Designing a nanobody against an archaeal reductase

The target is 2,5-diamino-6-(ribosylamino)-4(3H)-pyrimidinone 5'-phosphate reductase from Candidatus Marsarchaeota.

Target sequence: MRPYTILNFAMTVDGKIASYTGESSISSELDKRRVHELRASVDAVVVGSNTVLVDDPRLDVRYVEGRDPLKVVVDGSLKIPLNSRLVTLYPGKLIVGCTQKADAGKVRELESRGVRLVRCGVGEHVDLPFFFEKLYELGIRRVLVEGGGELNWHLLVNGLINEVQLTVAPFIVGGKDAITPVEGKGFPYIKDGFKLRLTEVKQIGEEVILHYSVTGR

Starting nanobody, numbered sequentially along the chain: QVQLQESGGGLVQAGGSLRLSCAASGTNFSFRNFGWYRQAPGKEREFVAAIRGNGKTHYADSVKGRFTISRDNAKNTVYLQMNSLKPEDTAVYYCAVLGASRRDGDPYEYWGQGTQVTVSS

Structure prediction before any mutation:
């Protein structure tokens, strides 16, 4: 058994989540409120370690009324900084998935601060199917994934995403090196990719919100 | 709190070189994206160079081949090596941390105070 998992991101019309420099001011106030409503509707918010390193996010609920979700970081080698906001502000709500390659001293330090460590896998990468089963065992039923692109790829290839919700924002940024919502190895043919079924289209201001179900979940 | 401090600016003759430094404090910058921007009097701030957390670099066309951005993660410092300087490179140079989605609700960027570079003809 695994949580119902929603992949959520905002992108430009040309499919970028950030410019080639990594700058990502594409979110509107309306989209921000919608995302915080989504956070309040789930049991946990999941991000990859790179998102923590680059953005230092709080993953909390502000701007709307609602319950604060658990914070989950997928971090195979345990790169999360001890001074990150997730560790300093929300240690008791933070779950970190790591592998046996995680430094034992750092594991102890994080646990002493109240962080829950879950070891899943022996290699460089967290065993994501096993980790998501552990999240379910912890009572987590609904999950919001807020990236980044490598995590999104690995969740998709492991069949762990039930639904995709994306915001298409009114920008074209270009750049062959600009950052995209799903990274990773990719497929050589479009027909090899993940087929989706459109379930909802909404316009909010100058943004379009799209909901897709993932076929075969 | 994230703080950025630029240094290494000054007066230099055309054709000369300067190395700017940007020391970062208040967070771990090992994987953060950094940029250098500049602003000449009466002009808008413009992009100069960027280095992403994965080491990938990008440059404005006006500085390609003359400027090199680099980082030293052990010192939490980003550098801009500026060679073959021209009078039109005269500006206040700013270091910035780039990234952070507005969706989380915090500032998506942090800026230093700037360092003056003046290139005499």
């Amino acid at each position: 058994m695994r949580p119902y998992t929603i992949l959520n991101f905002a992108m430009t019309v040309d499919g970028k989540i950030a410019s080639y420099t990594g700058e990502s001011s594409i979110s509107s106030e309306l989209d921000k409120r919608r995302v915080h409503e989504l956070r309040a509707s789930v049991d946990a918010v999941v991000v990859g370690s790179n998102t923590v390193l680059v953005d230092d996010p709080r993953l909390d609920v502000r701007y709307v009324e609602g319950r604060d979700p658990l914070k989950v970081v997928v971090d195979g080698s345990l790169k999360i900084p001890l001074n990150s906001r997730l560790v300093t502000l929300y240690p008791g709500k933070l779950i970190v998935g790591c592998t046996q390659k995680a430094d034992a001293g750092k594991v102890r330090e994080l646990e002493s601060r109240g962080v829950r460590l879950v070891r899943c896998g022996v290699g460089e990468h967290v065993d994501l199917p096993f980790f998501f089963e552990k999240l379910y065992e912890l009572g987590i039923r609904r999950v919001l994934v807020e990236g980044g692109g490598e995590l999104n790829w690995h969740l998709l290839v492991n069949g762990l995403i039930n639904e995709v919700q994306l915001t298409v924002a009114p920008f074209i940024v270009g750049g062959k090196d600009a950052i995209t919502p799903v990274e990773g190895k990719g497929f050589p043919y479009i027909k090899d990719g993940f087929k989706l079924r459109l379930t909802e289209v909404k316009q909010i201001g100058e943004e379009v919100i799209l909901h897709y179900s993932v076929t075969g979940r | 709190q994230v703080q950025l401090q630029e240094s290494g600016g000054g007066l230099v003759q055309a054709g000369g070189s300067l190395r700017l430094s940007c020391a970062a404090s208040g967070t771990n910058f090992s994987f953060r994206n950094f940029g250098w921007y500049r602003q000449a009097p009466g002009k808008e701030r413009e992009f100069v160079a960027a280095i992403r957390g994965n080491g990938k670099t990008h440059y404005a066309d006006s500085v390609k081949g003359r400027f090199t951005i680099s980082r030293d993660n052990a010192k939490n410092t980003v550098y801009l090596q500026m060679n073959s300087l021209k009078p039109e490179d005269t500006a206040v140079y700013y270091c910035a941390v780039l990234g952070a989605s507005r969706r989380d609700g915090d500032p998506y960027e942090y800026w230093g105070q700037g360092t003056q570079v003046t290139v005499s003809s």

All structures and outcomes here are computed predictions, untested by experiment.

Do Thr27 to Arg in the binder's CDR1, with Gly99 to Pro and Tyr108 to Phe in CDR3, give the target a stronger partner than the starting design?

Result: No, a weaker one is predicted. Unlike Thr27, Arg27 reaches the target, forming a salt bridge with Asp56 and a hydrogen bond to the Asn83 backbone, but it also nears the target's Arg85. Binder Asn28 loses contact with target Pro81. Charge repulsion or a stiffened CDR3 could be responsible. The starting design remains the parent, from which the next mutant is made.

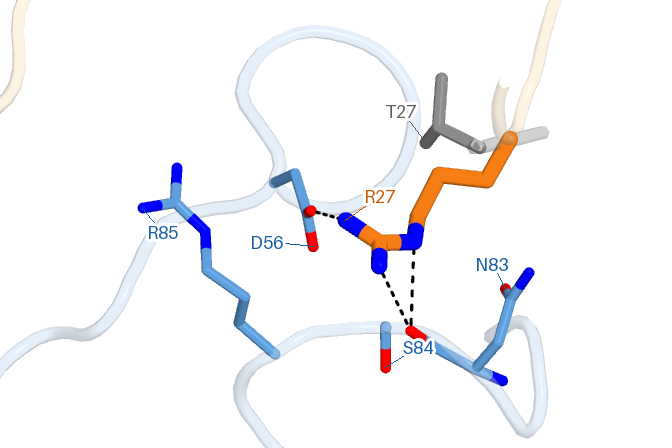
Thr27 to Arg, with the old side chain gray, the new one orange, and target Asp56, Asn83 and Arg85 blue. Each close-up shows one of several predicted models, with close polar atoms joined by dashes; the text counts only contacts that most of the models share.

Would Arg32 to Tyr in CDR1, Arg52 to Ile in CDR2 and Tyr108 to Leu in CDR3 hurt how this binder sticks?

Result: Yes, they are predicted to hurt badly, and no reliable complex emerges. In the parent, Arg32 rests on target Val54, while Arg52 lies against target Thr21 and Ile179 and hydrogen-bonds to the Asp177 backbone. Isoleucine's side chain cannot make that bond, which may contribute.

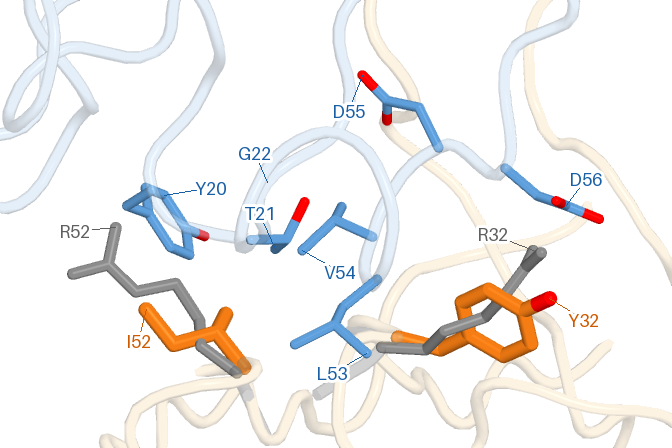
Arg52 to Ile and Arg32 to Tyr, laid onto the parent's pose near target Tyr20, Thr21 and Val54.

If Ser101 to Asn were made in CDR3, would the binder be stronger or weaker?

Result: Neither; predicted binding is comparable, and the parent stays. Serine only grazes target Ser24 and Asp55, and asparagine finds no lasting partner, so little seems to be at stake.

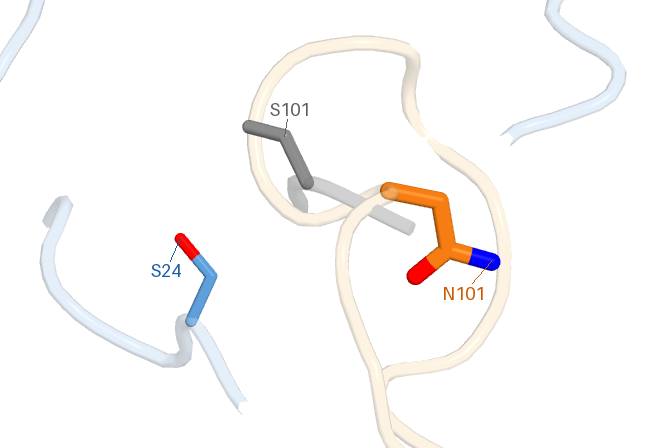
Ser101 to Asn beside target Ser24.

Assume Arg103 to Ser is introduced in CDR3. Is binding predicted to drop?

Result: Yes, it is predicted to drop. Arginine reaches target Phe9, Ala10 and Val35, hydrogen-bonds to Asn8 and pairs with Asp31. Serine keeps none of this, and the binder shifts on the target. It is probably too small to fill the site.

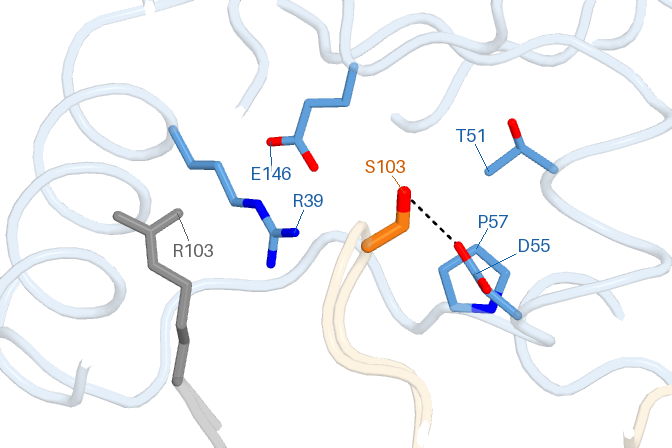
Arg103 to Ser near target Arg39 and Glu146, with the parent laid onto the mutant's pose.

Could you check whether Leu98 to His in CDR3 gives the target a stronger partner than the parent?

Result: Yes, a stronger partner is predicted. Leucine only brushes the target loop from Thr21 to Glu23, whereas histidine hydrogen-bonds to Thr21 and lies against Glu23. A ring with polar nitrogens appears to suit this polar loop better than a hydrocarbon does. This mutant becomes the parent.

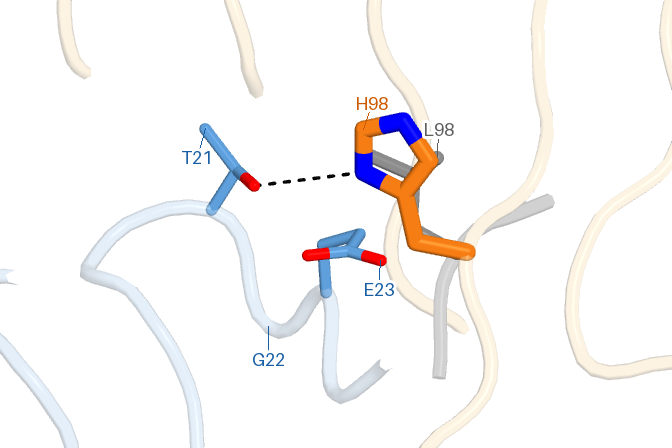
Leu98 to His beside target Thr21, Gly22 and Glu23.

Would Asp104 to Arg and Gly105 to Arg, both in CDR3, hurt the binder's hold?

Result: Yes, severe harm is predicted, with no dependable placement on the target. Asp104 normally forms salt bridges with target Arg39 and Arg62 and hydrogen-bonds to the backbone of Arg58 and Leu59. The Gly105 backbone bonds to target Tyr63. Two bulky positive side chains would plausibly be repelled by this basic patch.

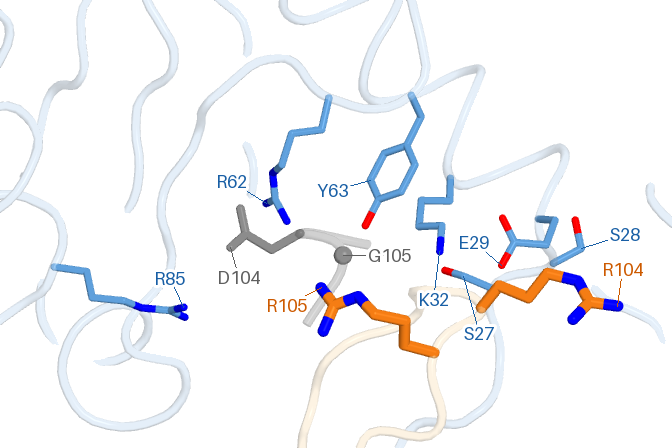
Asp104 to Arg and Gly105 to Arg, laid onto the parent's pose near target Lys32, Arg62 and Tyr63.

With Asn28 to Thr in CDR1 and His58 to Gln in CDR2, would you call the binder stronger or weaker?

Result: Much weaker, by prediction. Thr28 settles against target Pro81, which asparagine only skims, and Gln58 keeps histidine's contacts with target Tyr20 and Asp177, including the hydrogen bond. The contacts do not explain the loss.

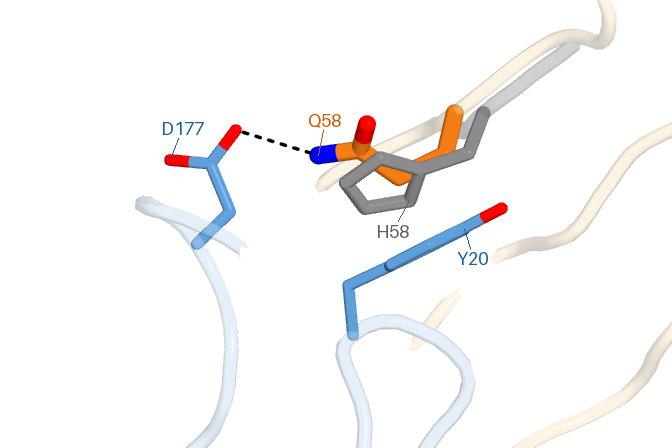
His58 to Gln beside target Tyr20 and Asp177.

Suppose Asn28 to Ile, Arg52 to Ser and Asp104 to Asn are introduced, one in each CDR. Is binding expected to drop?

Result: Yes, it is expected to drop steeply, and the bound arrangement becomes uncertain. Serine is probably too short to copy Arg52's bonds to the target backbone at Tyr20 and Asp177, and Asn104 lacks the charge for salt bridges. The individual effects cannot be separated.

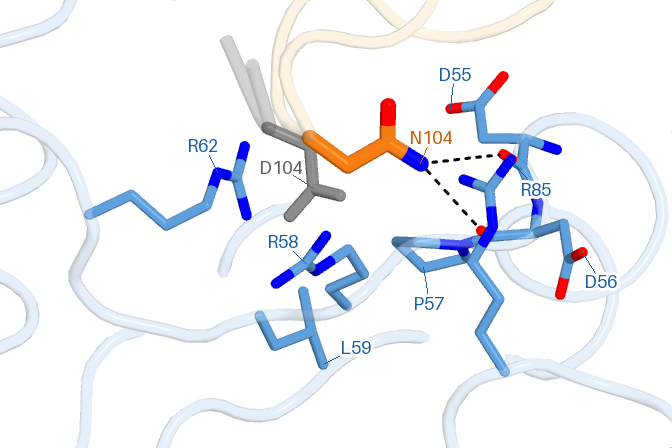
Asp104 to Asn among target Pro57, Arg58, Leu59 and Arg62.

Do Ala100 to Asp, Ser101 to Pro and Tyr108 to Pro, all in CDR3, make a stronger partner than the parent?

Result: No, a far weaker one is predicted. Asp100 adds a backbone bond to target Ser24 but puts a negative charge beside target Asp55. Pro101 gives up contact with that same aspartate, and Pro108 loses tyrosine's hydrogen bond to target Ser25. Binder Arg102 and Arg103 also shed contacts, suggesting a wider disturbance of the loop.

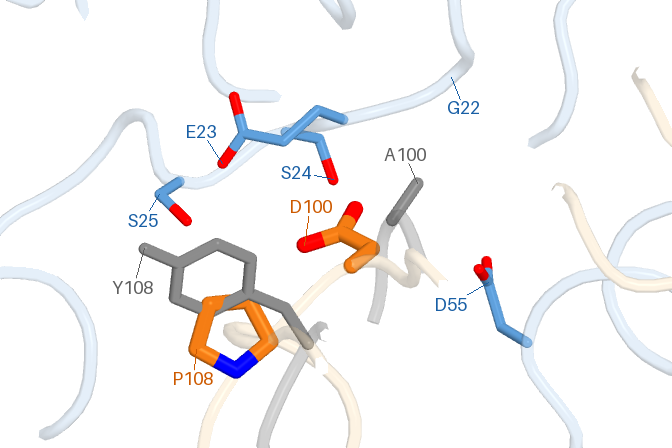
Ala100 to Asp and Tyr108 to Pro near target Ser24, Ser25 and Asp55.

Would Arg32 to Lys in CDR1 hurt how the binder sticks?

Result: No, no real effect is predicted, and the parent keeps arginine. Both long, positive side chains lie against target Val54 and bond to its backbone. Lysine's extra bond to the target's Leu53 backbone brings no evident benefit.

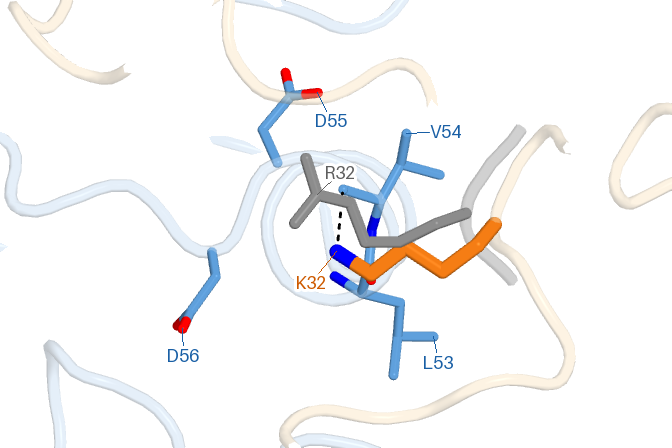
Arg32 to Lys beside target Leu53 and Val54.

If Asn33 to Gln in CDR1 were combined with Arg103 to Leu and Asp104 to Leu in CDR3, would the binder be stronger or weaker?

Result: Far weaker, as modelled, with no trustworthy complex. Asn33 hardly meets the target, but the parent's Arg103 pairs with target Asp31, and its Asp104 with target Arg39 and Arg62. Leucine side chains offer neither charge nor hydrogen bonds, so stripping both from these neighbors is a likely cause.

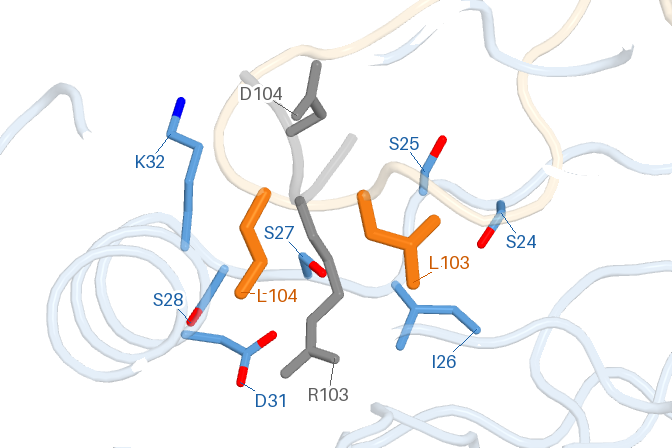
Arg103 to Leu and Asp104 to Leu, laid onto the parent's pose near target Ser27, Asp31 and Lys32.

Assume Ala100 to Leu is introduced in CDR3. Is binding predicted to fall?

Result: No, it is predicted to stay level, so the parent is unchanged. Leucine keeps the backbone bond to target Asp55, adds one to Ser24 and touches Gly22 and Val54. There seems to be room for it, but more contacts do not guarantee a better design.

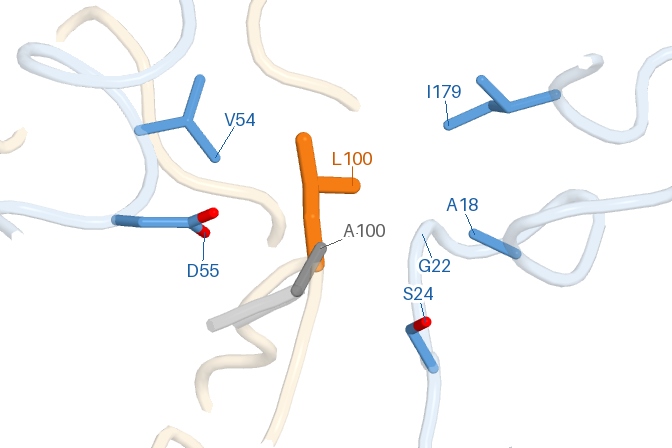
Ala100 to Leu among target Gly22, Ser24, Val54 and Asp55.

Could you check whether Phe31 to Tyr in CDR1 and His58 to Tyr in CDR2 give the target a stronger partner?

Result: Yes, the predicted binding is stronger, and both substitutions join the parent. Tyr31 keeps phenylalanine's contact with target Leu53 and extends to Val54. Tyr58, like histidine, lies against target Tyr20 and hydrogen-bonds to Asp177. Binder Lys56 and Arg102 lose some packing. The larger aromatic side chains may fit more snugly, though neither can be credited alone.

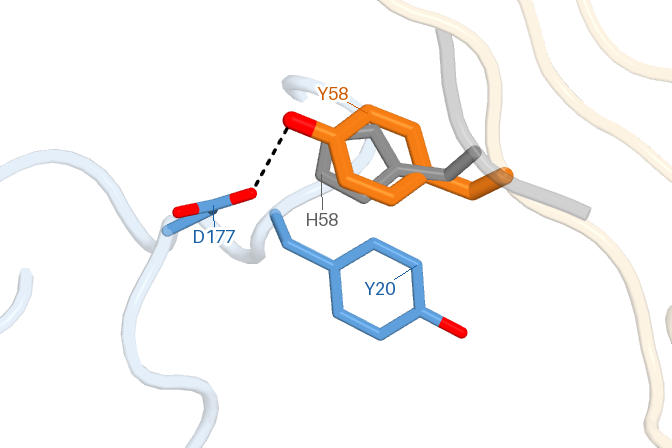
His58 to Tyr beside target Tyr20 and Asp177.

Would Tyr31 to Leu and Asn33 to Met, both in CDR1, hurt the binder's grip?

Result: Yes, they are predicted to hurt greatly. Leu31 stays on target Leu53 but trades Val54 for Asp56 and Pro81. Met33 presses on target Thr21, which asparagine only grazes. Meanwhile binder Arg52 leaves that threonine, and both Arg52 and Tyr58 lose hydrogen bonds to target Asp177. Methionine may be crowding CDR2 out of place.

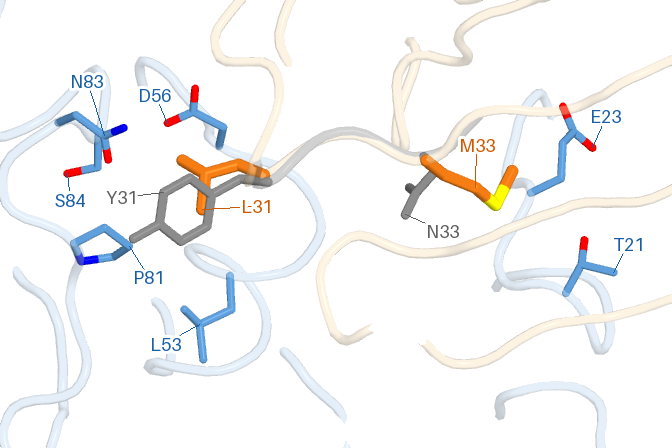
Tyr31 to Leu and Asn33 to Met near target Thr21, Leu53 and Pro81, with the parent laid onto the mutant's pose.

Given Tyr58 to Ile in CDR2, plus Asp104 to Asn and Asp106 to Ser in CDR3, would you call the binder stronger or weaker?

Result: Much weaker, by prediction. Ile58 still meets target Tyr20 but loses Asp177. Asn104 hydrogen-bonds to target Arg39 and Asp55 in place of aspartate's salt bridges and backbone bonds, and Ser106 drops the salt bridge to target Arg85. Removing two negative charges that face arginines probably contributes.

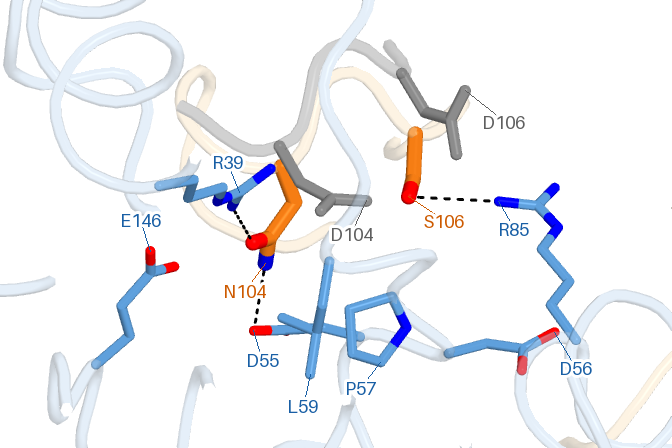
Asp104 to Asn and Asp106 to Ser near target Arg39, Asp55 and Arg85.

Suppose Ala100 to Leu, Arg103 to Tyr and Glu109 to Thr are introduced in CDR3. Is binding predicted to drop?

Result: No, it is predicted to rise, and all three are kept. Tyr103 gives up the salt bridge to target Asp31 but lies against Lys32 and Val35 and retains the backbone bond to His36. Thr109 removes a negative charge near target Glu23. The backbone of binder residues 99 to 101 gains bonds to target Ser24 and Asp55, although Asp104 loses its salt bridge to target Arg62. Leu100 alone made little difference in an earlier parent, so the gain may come from the other two or from the combination.

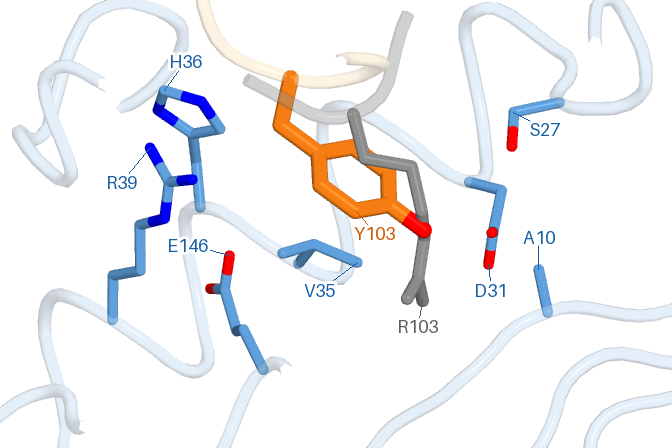
Arg103 to Tyr among target Asp31, Val35 and His36.

This mutant is the best design overall, predicted to bind far better than the start, with a confidently modelled interface. It carries Phe31 to Tyr, His58 to Tyr, Leu98 to His, Ala100 to Leu, Arg103 to Tyr and Glu109 to Thr.

Final sequence: QVQLQESGGGLVQAGGSLRLSCAASGTNFSYRNFGWYRQAPGKEREFVAAIRGNGKTYYADSVKGRFTISRDNAKNTVYLQMNSLKPEDTAVYYCAVHGLSRYDGDPYTYWGQGTQVTVSS

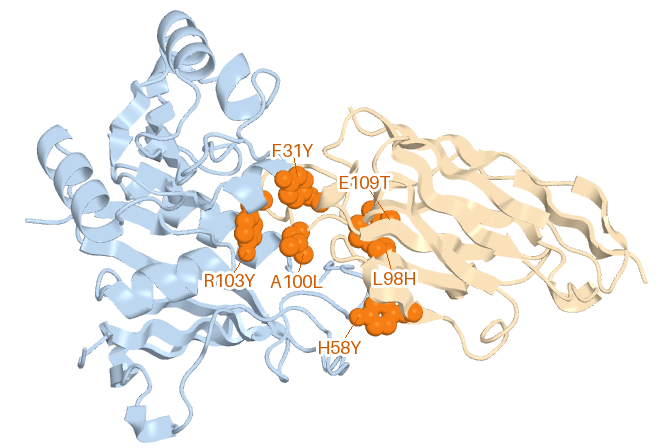
The whole final complex, with the target pale blue, the binder pale orange and the substituted side chains as orange spheres.

What does this target want from a binder? The predictions favor a CDR3 with Asp104 and Asp106 facing target Arg39 and Arg85. Every mutant lacking Asp104 fares far worse, though each carries other substitutions too. Binder position 103 appears to need a large side chain, arginine or tyrosine, and histidine at 98, against the target's Thr21 to Glu23 loop, is the only gain traced to a single substitution. Binder Arg102 and Tyr108 line the target's Ser24 to Ser27 stretch.

In the other loops, the predictions favor Arg52 and Tyr58 against target Tyr20 and Asp177, an aromatic residue at 31 on target Leu53, and arginine or lysine at 32 on target Val54. They disfavor serine at 103 and, on the evidence of combined substitutions, prolines in CDR3, shorter side chains at 52, longer ones at 33, nonaromatic ones at 58, and like charges beside target Asp55 or the target's arginines.